Fitting a minibinder to a charged hydrolase surface

How does a small protein grip a surface covered in charges that water already solvates well? This site on a HAD hydrolase-like protein from Corynebacterium mixes arginines, histidines and acidic side chains with small hydrophobic patches, and a binder has to compensate for the water it displaces.

The target sequence: MSSGTFLLLDIDGTLVDSFRGIRHSLLLALDELGVEHPSEEFLSTIAGPPMEQTLGRLGLDEQTARRGLHAYLRYFGESGWSMSQPYPGALDFLRRAAATPGLTVATCSSKGEGFARQTLEHFDMMEHLAFLGAAEEHGTRRTKIAVLDYVMDRLEIDPQRDTVVLVGDRIHDFEAANARSIDSIAAEWGYGRPDEYAAATHSASDFAATERILSDYFS

The starting binder, 65 residues in four helices: NMDLMTKAKLLIALDYYFYGAWEELEDFLKEDVGMDQEEVMEVFEEFEDKFGGMTLEEAEEYVSQ

The two are predicted to dock like this:
Amino acid sequence: MSSGTFLLLDIDGTLVDSFRGIRHSLLLALDELGVEHPSEEFLSTIAGPPMEQTLGRLGLDEQTARRGLHAYLRYFGESGWSMSQPYPGALDFLRRAAATPGLTVATCSSKGEGFARQTLEHFDMMEHLAFLGAAEEHGTRRTKIAVLDYVMDRLEIDPQRDTVVLVGDRIHDFEAANARSIDSIAAEWGYGRPDEYAAATHSASDFAATERILSDYFS
Amino acid sequence: NMDLMTKAKLLIALDYYFYGAWEELEDFLKEDVGMDQEEVMEVFEEFEDKFGGMTLEEAEEYVSQ
């Protein structure tokens, strides 16, 4: 059996920027609570950290912060999730990856399968993927590492035999990859802090840099 | 590993769980609660086992007892 070559991609924070939806949903939640909107400088920092931490930074007591979190999650599920935008260069990157002989491209995301499929289809990304690796809405496949295991099983990936690289933006991606002996690239354009990148094998500032690193794996 | 959380944190985790915000739940458990990867995986399994057949309101009532 010959070795295969696989590229596994996160969705949010790597291919798709959810910031607009996150901001929109938070502002609606604050409106519901009667809380004054924070500055644009504050709002520029809200993608990445857990939202309950963000609500705490606004100085809300625990009860009000939890009401805010509940409202935020509701607005995000109703409308915020659909306000995402592709990162600049993401679609072209996928087109080039899909055109690379011998390379199998799949996602590896904690995003629910339904939302992931709709998002990727909306942005014309789905046709460039051999497999959708995402979280199931019901069952146990929900953490990043559970999704990674699912993708490896379904694509018959063996890290000891195959060349496999995972691209993601957060420490959860790198920890899952490390636990399975897979090299990773930190997408510096996403939501992770620089101190998270230390857990990745490489880091890249954009898709062009990512491709330069990947060329060493796929040649 | 539900027992490693205060009631307030457990209720926050349930909000993420019931809204399908899996990455946010994993992030919260690691960053705020301080769990490692194995502990997080156990929480997801415990939540599915105890709450997978409940509504959020039922789960909140269970936790509040």
């Amino acid at each position: 059996m010959s070795s295969g070559t696989f590229l596994l991609l996160d969705i949010d924070g790597t291919l798709v920027d959810s910031f607009r939806g996150i901001r929109h949903s938070l502002l609606l939640a604050l409106d519901e609570l009667g809380v004054e909107h924070p500055s644009e400088e504050f709002l520029s920092t809200i993608a990445g950290p857990p939202m309950e931490q963000t609500l705490g930074r606004l100085g809300l007591d625990e009860q009000t912060a939890r009401r805010g979190l509940h409202a935020y999650l509701r607005y995000f599920g109703e409308s915020g999730w659909s306000m995402s935008q592709p990162y600049p260069g993401a679609l072209d990157f996928l087109r080039r990856a899909a055109a690379t002989p011998g390379l199998t491209v799949a996602t590896c995301s904690s995003k629910g399968e339904g939302f992931a499929r709709q998002t990727l289809e909306h942005f014309d990304m789905m046709e460039h993927l051999a497999f959708l690796g995402a979280a199931e809405e019901h069952g146990t496949r929900r953490t990043k590492i559970a999704v990674l295991d699912y993708v490896m099983d379904r694509l018959e990936i063996d890290p000891q035999r195959d060349t496999v690289v995972l691209v993601g933006d957060r420490i959860h991606d790198f920890e899952a990859a490390n636990a399975r002996s897979i090299d990773s690239i930190a997408a510096e354009w996403g939501y992770g802090r620089p101190d998270e990148y230390a857990a990745a094998t490489h880091s890249a500032s954009d898709f062009a840099a990512t491709e330069r690193i990947l060329s060493d794996y796929f040649s | 590993n539900m027992d490693l959380m205060t009631k307030a944190k457990l209720l926050i985790a349930l909000d993420y769980y019931f809204y399908g915000a899996w990455e946010e739940l994993e992030d919260f458990l690691k960053e705020d609660v301080g769990m490692d990867q194995e502990e997080v995986m156990e929480v997801f399994e415990e939540f599915e086992d105890k709450f997978g057949g409940m509504t959020l309101e039922e789960a909140e009532e269970y936790v509040s007892q």

All structures and effects on binding here are a prediction model's presumably reasonable guesses, not measurements. Each step makes replacements in the reference, the best binder so far, and is compared with it. Residues belong to the binder unless identified as the target's.

Problem: What do Trp22Phe and Asp32Glu do in helix 2?

Solution: Predicted binding is weaker. Phe22 still packs against target Ala135 and Arg142, but the smaller ring misses target Ser110. Glu32 gains a hydrogen bond to target Gln53 while staying near the like charge of target Glu52. Elsewhere, Tyr19 loses target His70. The starting design remains the reference.

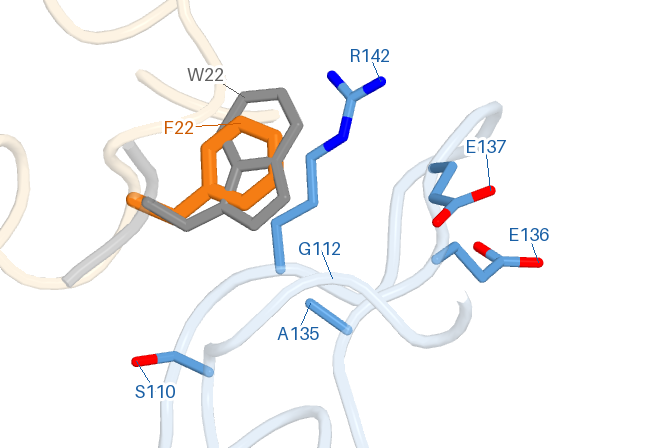
Trp22Phe, with the old side chain gray, the new one orange, and target residues including Ser110, Ala135 and Arg142 blue. The close-ups each come from a single predicted structure, whose polar contacts are dashed; the text counts only contacts that most of the models share.

Problem: How do Tyr19Glu in helix 1 and Phe44Met in helix 3 fare?

Solution: The pair underperforms in silico and is dropped. Tyr19 lies against target His70, Leu73 and Arg74 and hydrogen bonds to the histidine, whereas Glu19 keeps only the leucine. Met44 retains the phenylalanine's packing with target Thr143 but loses target Arg142. Either missing ring could matter.

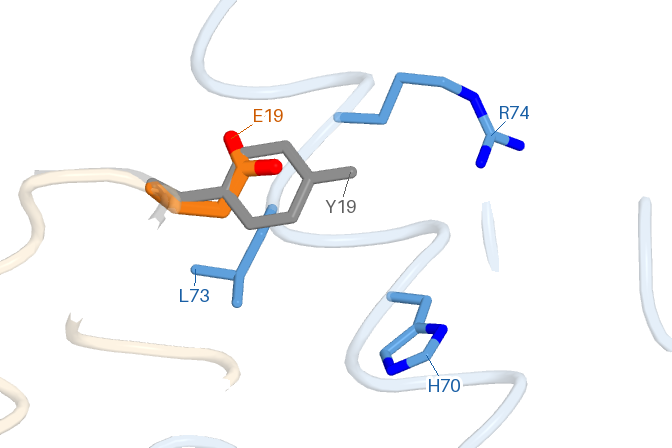
Tyr19Glu beside target His70, Leu73 and Arg74.

Problem: What about Glu26Gln in helix 2, with Gly34Ser in the following loop?

Solution: The design ranks worse, so the reference stands. Gln26 keeps the hydrogen bond to the backbone of target Lys144 and trades target His172 for Ser110 and Thr143. Lys30 also loses its hydrogen bond to that histidine, suggesting a looser hold there. Position 34 makes no lasting contact either way.

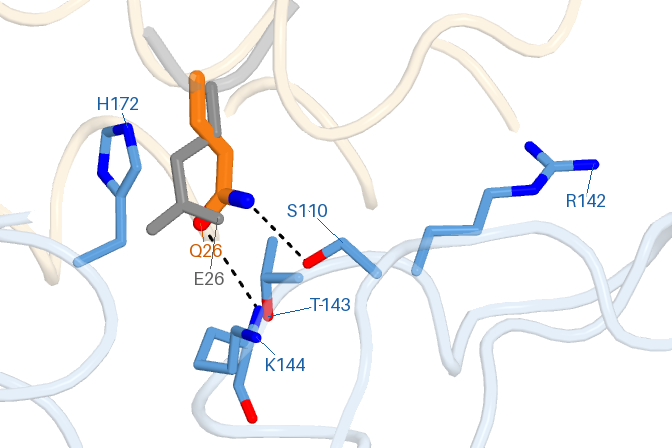
Glu26Gln among target Ser110, Thr143, Lys144 and His172.

Problem: How does helix 1 respond to Ala8Asn and Tyr19Gln?

Solution: Computed binding goes down, and neither is kept. Position 8 only grazes target Glu62 in both versions. Gln19, like glutamate earlier, holds target Leu73 but loses His70 and Arg74, so a ring probably spans this patch better than a flexible polar chain.

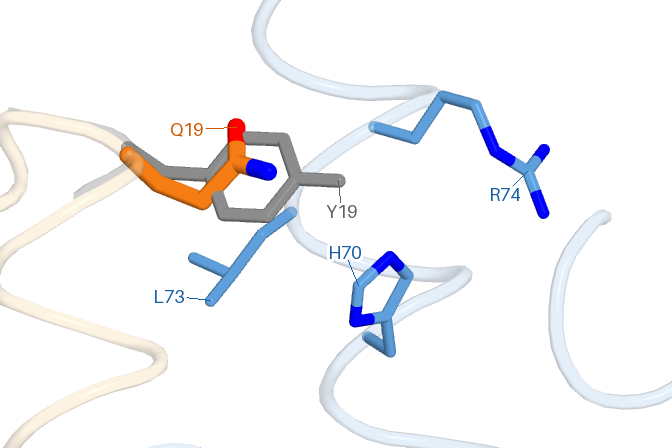
Tyr19Gln facing target His70, Leu73 and Arg74.

Problem: What follows from Tyr16Glu in helix 1 and Val40Gln in helix 3?

Solution: The calculation strongly disfavors the pair, which is discarded. In the reference, Tyr16 hydrogen bonds to the target backbone at Met51 and Glu52 and rests on target Leu69 and Leu73, while Val40 merely brushes target Thr143. The tyrosine is the likelier loss, but the variant cannot be placed reliably.

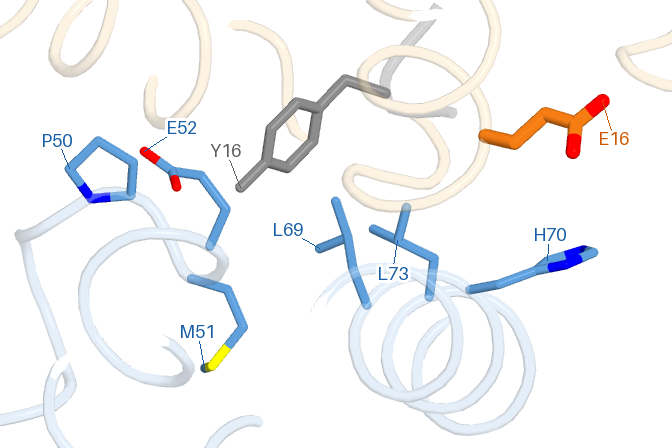
Tyr16Glu, laid onto the reference pose, near target Met51, Glu52, Leu69 and Leu73.

Problem: What happens with Trp22Gln and Glu26Lys?

Solution: Predicted binding is far weaker, and the reference stays. No trustworthy complex emerges. The replacements remove a large packing surface and reverse a charge beside target Lys144, and their effects cannot be separated.

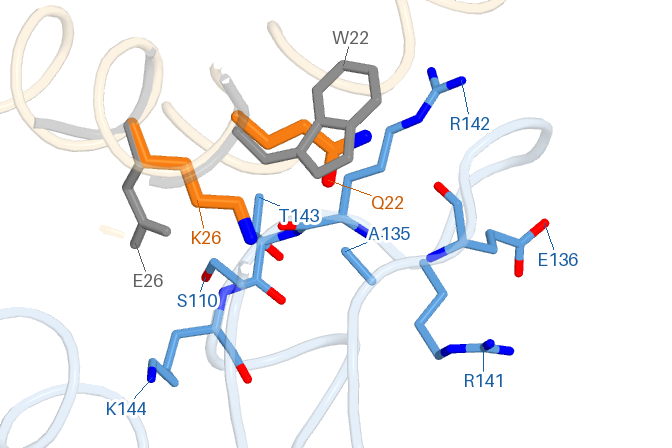
Trp22Gln and Glu26Lys, overlaid on the reference pose, with target Ser110, Arg142 and Lys144.

Problem: How do Leu11Glu in helix 1 and Phe44Thr compare with the reference?

Solution: The ranking is about the same, and neither is adopted. Glu11 turns packing against target Arg66 into a salt bridge. Thr44 loses target Arg142 and hardly reaches Thr143 next to it. A gain may offset a loss, or both positions may be tolerant.

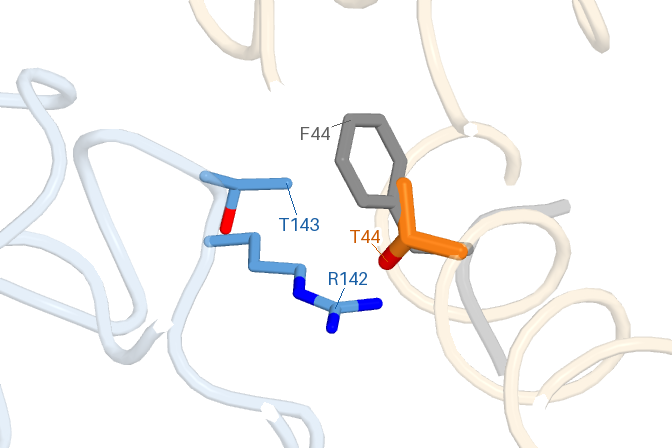
Phe44Thr next to target Arg142 and Thr143.

Problem: What comes of Leu11Tyr with Glu48Val in helix 3?

Solution: The variant ranks worse and is set aside. Tyr11 leans on target Arg66 as leucine does. Val48 keeps target Thr140 but gives up target Gly139 and the salt bridge to target Arg142. Trp22 and Asp27 also lose some packing, so the cost may be spread out.

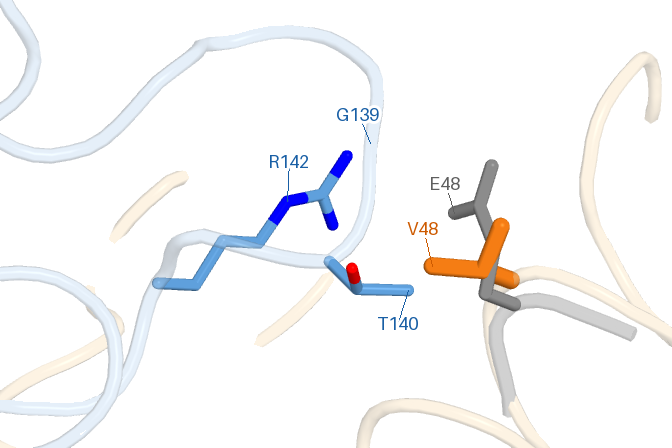
Glu48Val by target Gly139, Thr140 and Arg142.

Problem: What is the effect of Tyr17Trp in helix 1 with Trp22Arg?

Solution: Computed binding falls sharply, so both are dropped. The original residues each contact target Arg142, Tyr17 with a hydrogen bond. A bulkier ring and a positive charge might crowd and repel that arginine, although the modelled arrangement is too uncertain to tell.

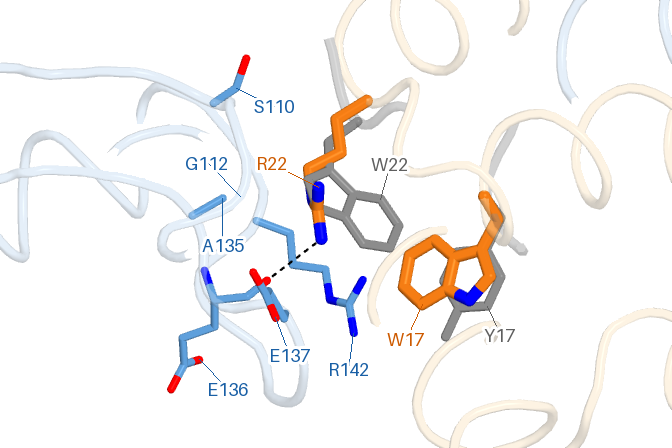
Trp22Arg and Tyr17Trp with target Ser110, Ala135 and Arg142.

Problem: Where do Tyr19Phe and, in helix 2, Glu24Gln lead?

Solution: The design outperforms in silico and becomes the reference. Phe19 gives up the hydrogen bond yet still covers target His70, Leu73 and Arg74, suggesting that the ring matters more than the hydroxyl. Glu24 has no steady partner, while neutral Gln24 lightly touches target Pro50, Met51 and Tyr72. Either replacement could supply the gain.

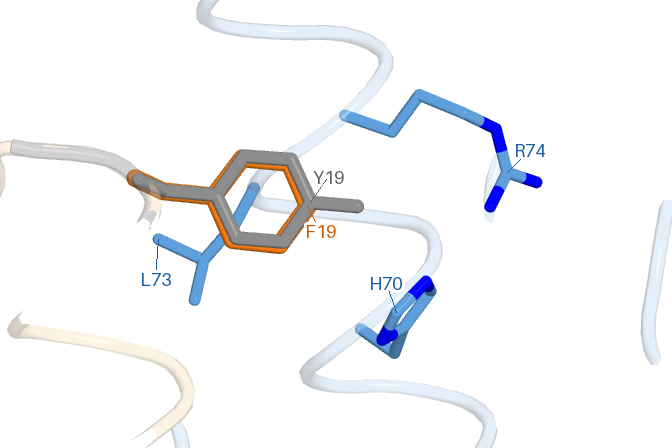
Tyr19Phe against target His70, Leu73 and Arg74.

Problem: How do Trp22Asn and, in helix 3, Met41Asp fare?

Solution: Predicted binding is much stronger, and both join Phe19 and Gln24 in the reference. Asn22 leaves target Ala135 but hydrogen bonds to target Arg142 and the backbone of target Ser110. Asp41 exchanges packing on target Ile145 for a hydrogen bond to target Thr143. Tyr17 now bonds to the arginine through its own backbone, and Glu48 loses its salt bridge. Short polar groups appear to suit these target loops, though the step isolates neither replacement.

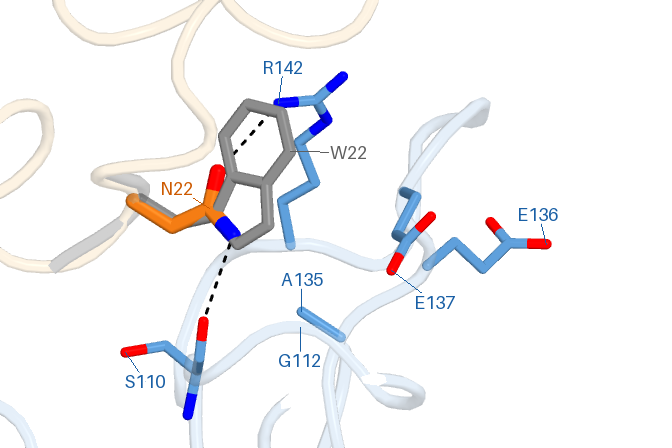
Trp22Asn among target Ser110, Ala135 and Arg142.

Problem: What do Tyr16His and Asp32Tyr change?

Solution: The design ranks far worse and is not kept. His16 still meets target Leu69 and Leu73, but the shorter residue loses the hydrogen bonds to target Met51 and Glu52. The bond that Gln24 makes to the target Met51 backbone in this reference also disappears. Tyr32 removes a like-charge pairing but finds no stable partner.

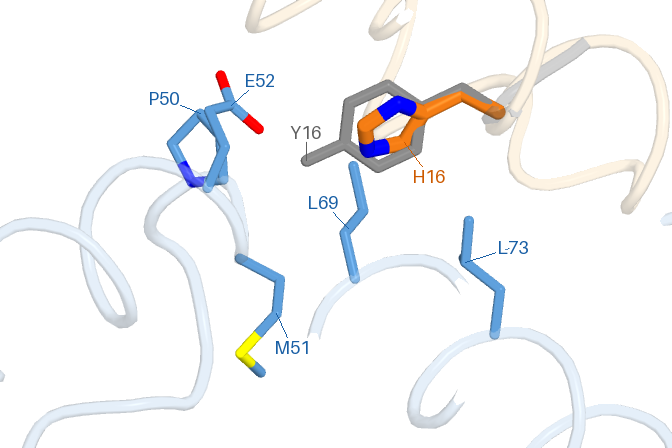
Tyr16His near target Met51, Glu52, Leu69 and Leu73.

Problem: What about Lys30Arg in helix 2 and Ser64Glu in helix 4?

Solution: Computed binding is essentially unchanged, and the reference stays. Arg30 preserves the salt bridge to target Glu175 but releases target His172, which picks up a hydrogen bond from Glu26, perhaps in compensation. Position 64 has no persistent contact before or after.

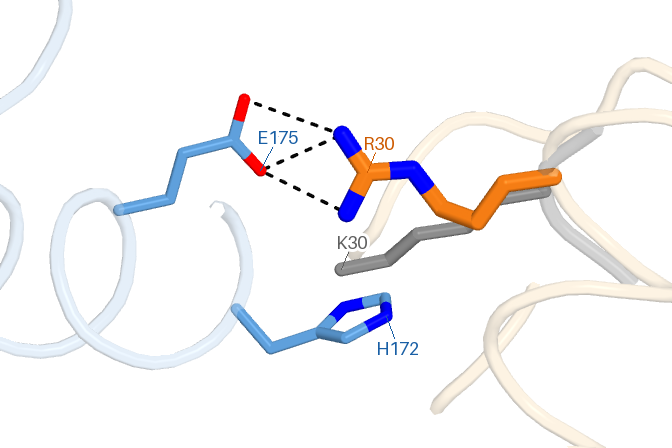
Lys30Arg beside target His172 and Glu175.

Problem: How does the site receive Tyr16Val and Glu26Leu?

Solution: The pair is heavily disfavored by the calculation and is dropped. There is no dependable pose to inspect. Neither hydrocarbon side chain can reproduce the original hydrogen bonds to the target backbone, which is a plausible cause.

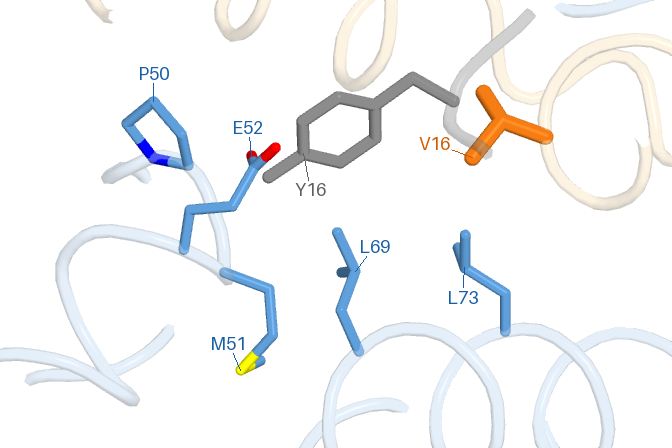
Tyr16Val with target Met51, Glu52, Leu69 and Leu73.

Problem: What happens when helix 1 takes Asp15Asn and Tyr16Asp?

Solution: The variant underperforms in silico by a wide margin, leaving the reference in place. Asn15 touches target His70 instead of forming a salt bridge with target Arg66. Asp16 loses the tyrosine's packing and hydrogen bonds and sits near target Glu52, where repulsion is likely.

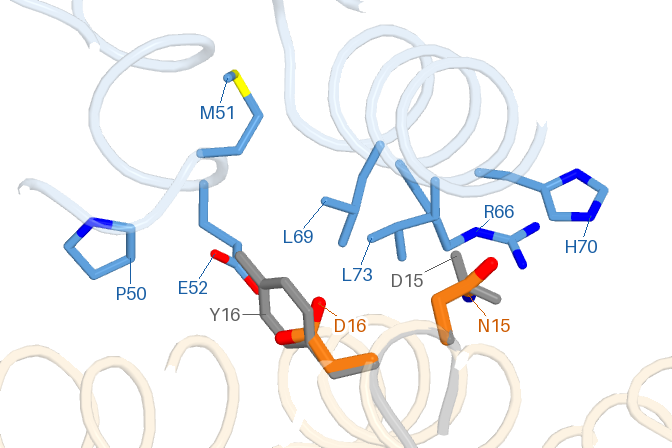
Tyr16Asp and Asp15Asn near target Glu52, Arg66 and His70.

Problem: What results from Gln24Met with Gln37Phe in helix 3?

Solution: Predicted binding is weaker, and neither carries forward. Met24 packs against target Met51 and Tyr72 but forfeits the backbone hydrogen bond. Phe37 keeps target Ile145 and adds target Ala179, while Glu26 slips off target Thr143. The added hydrophobic contact apparently does not repay the losses.

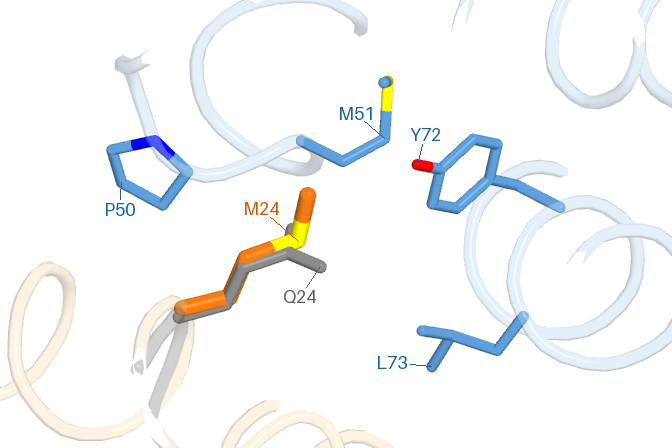
Gln24Met beside target Pro50, Met51 and Tyr72.

Problem: How do Phe19Tyr and Asn22Tyr compare with the reference?

Solution: Computed binding drops steeply, and both are rejected. Tyr19 regains its hydrogen bond to target His70. Tyr22 lies against target Ala135 and Arg142 without asparagine's hydrogen bonds, and Tyr17 and Glu48 revert to their earlier bonds with that arginine. Undoing the polar network is a likely cause, though position 19 may contribute.

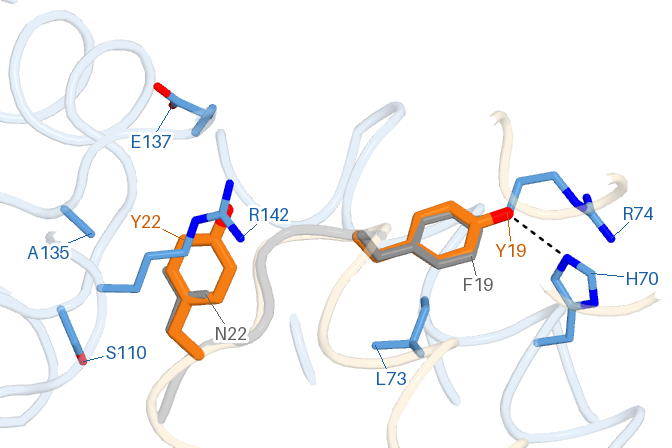
Asn22Tyr and Phe19Tyr with target His70, Leu73, Ser110 and Arg142.

The best design carries Tyr19Phe, Trp22Asn, Glu24Gln and Met41Asp, and ranks far better than the start.

Its sequence: NMDLMTKAKLLIALDYYFFGANEQLEDFLKEDVGMDQEEVDEVFEEFEDKFGGMTLEEAEEYVSQ

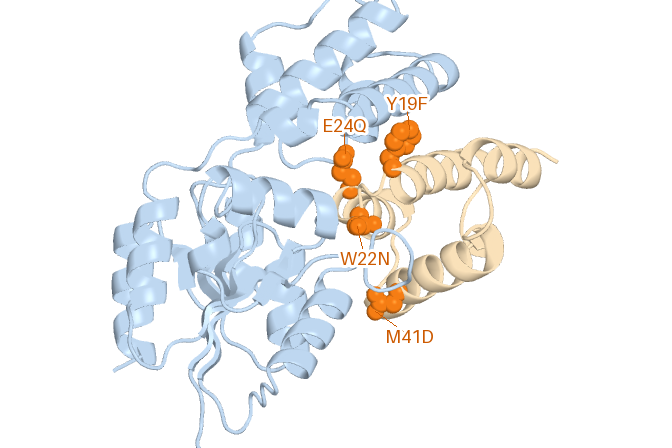
The final complex, with the target pale blue, the binder pale orange and side chains that differ from the start as orange spheres.

The predictions favor a binder that brings aromatic rings to the target's helical patch and short polar groups to its loops. Tyrosine at position 16 both covers target leucines and reaches the target backbone, and every pair that replaces it ranks far worse. Position 19 appears to need a ring, with phenylalanine sufficient. Asn22 and Asp41 together suit the loops bearing target Ser110, Arg142 and Thr143, while Gln24 and Glu26 add hydrogen bonds to the target backbone. Asp15, Asp27 and Lys30 offer complementary charges to target Arg66, Arg170 and Glu175, respectively.

Because the replacements come in pairs, advice on single positions is inference. With that limit, the calculations argue against shorter or acidic residues at 16, flexible polar chains at 19, rings or arginine in place of Asn22, replacing the acid at 26, and trading a backbone hydrogen bond for extra hydrophobic bulk.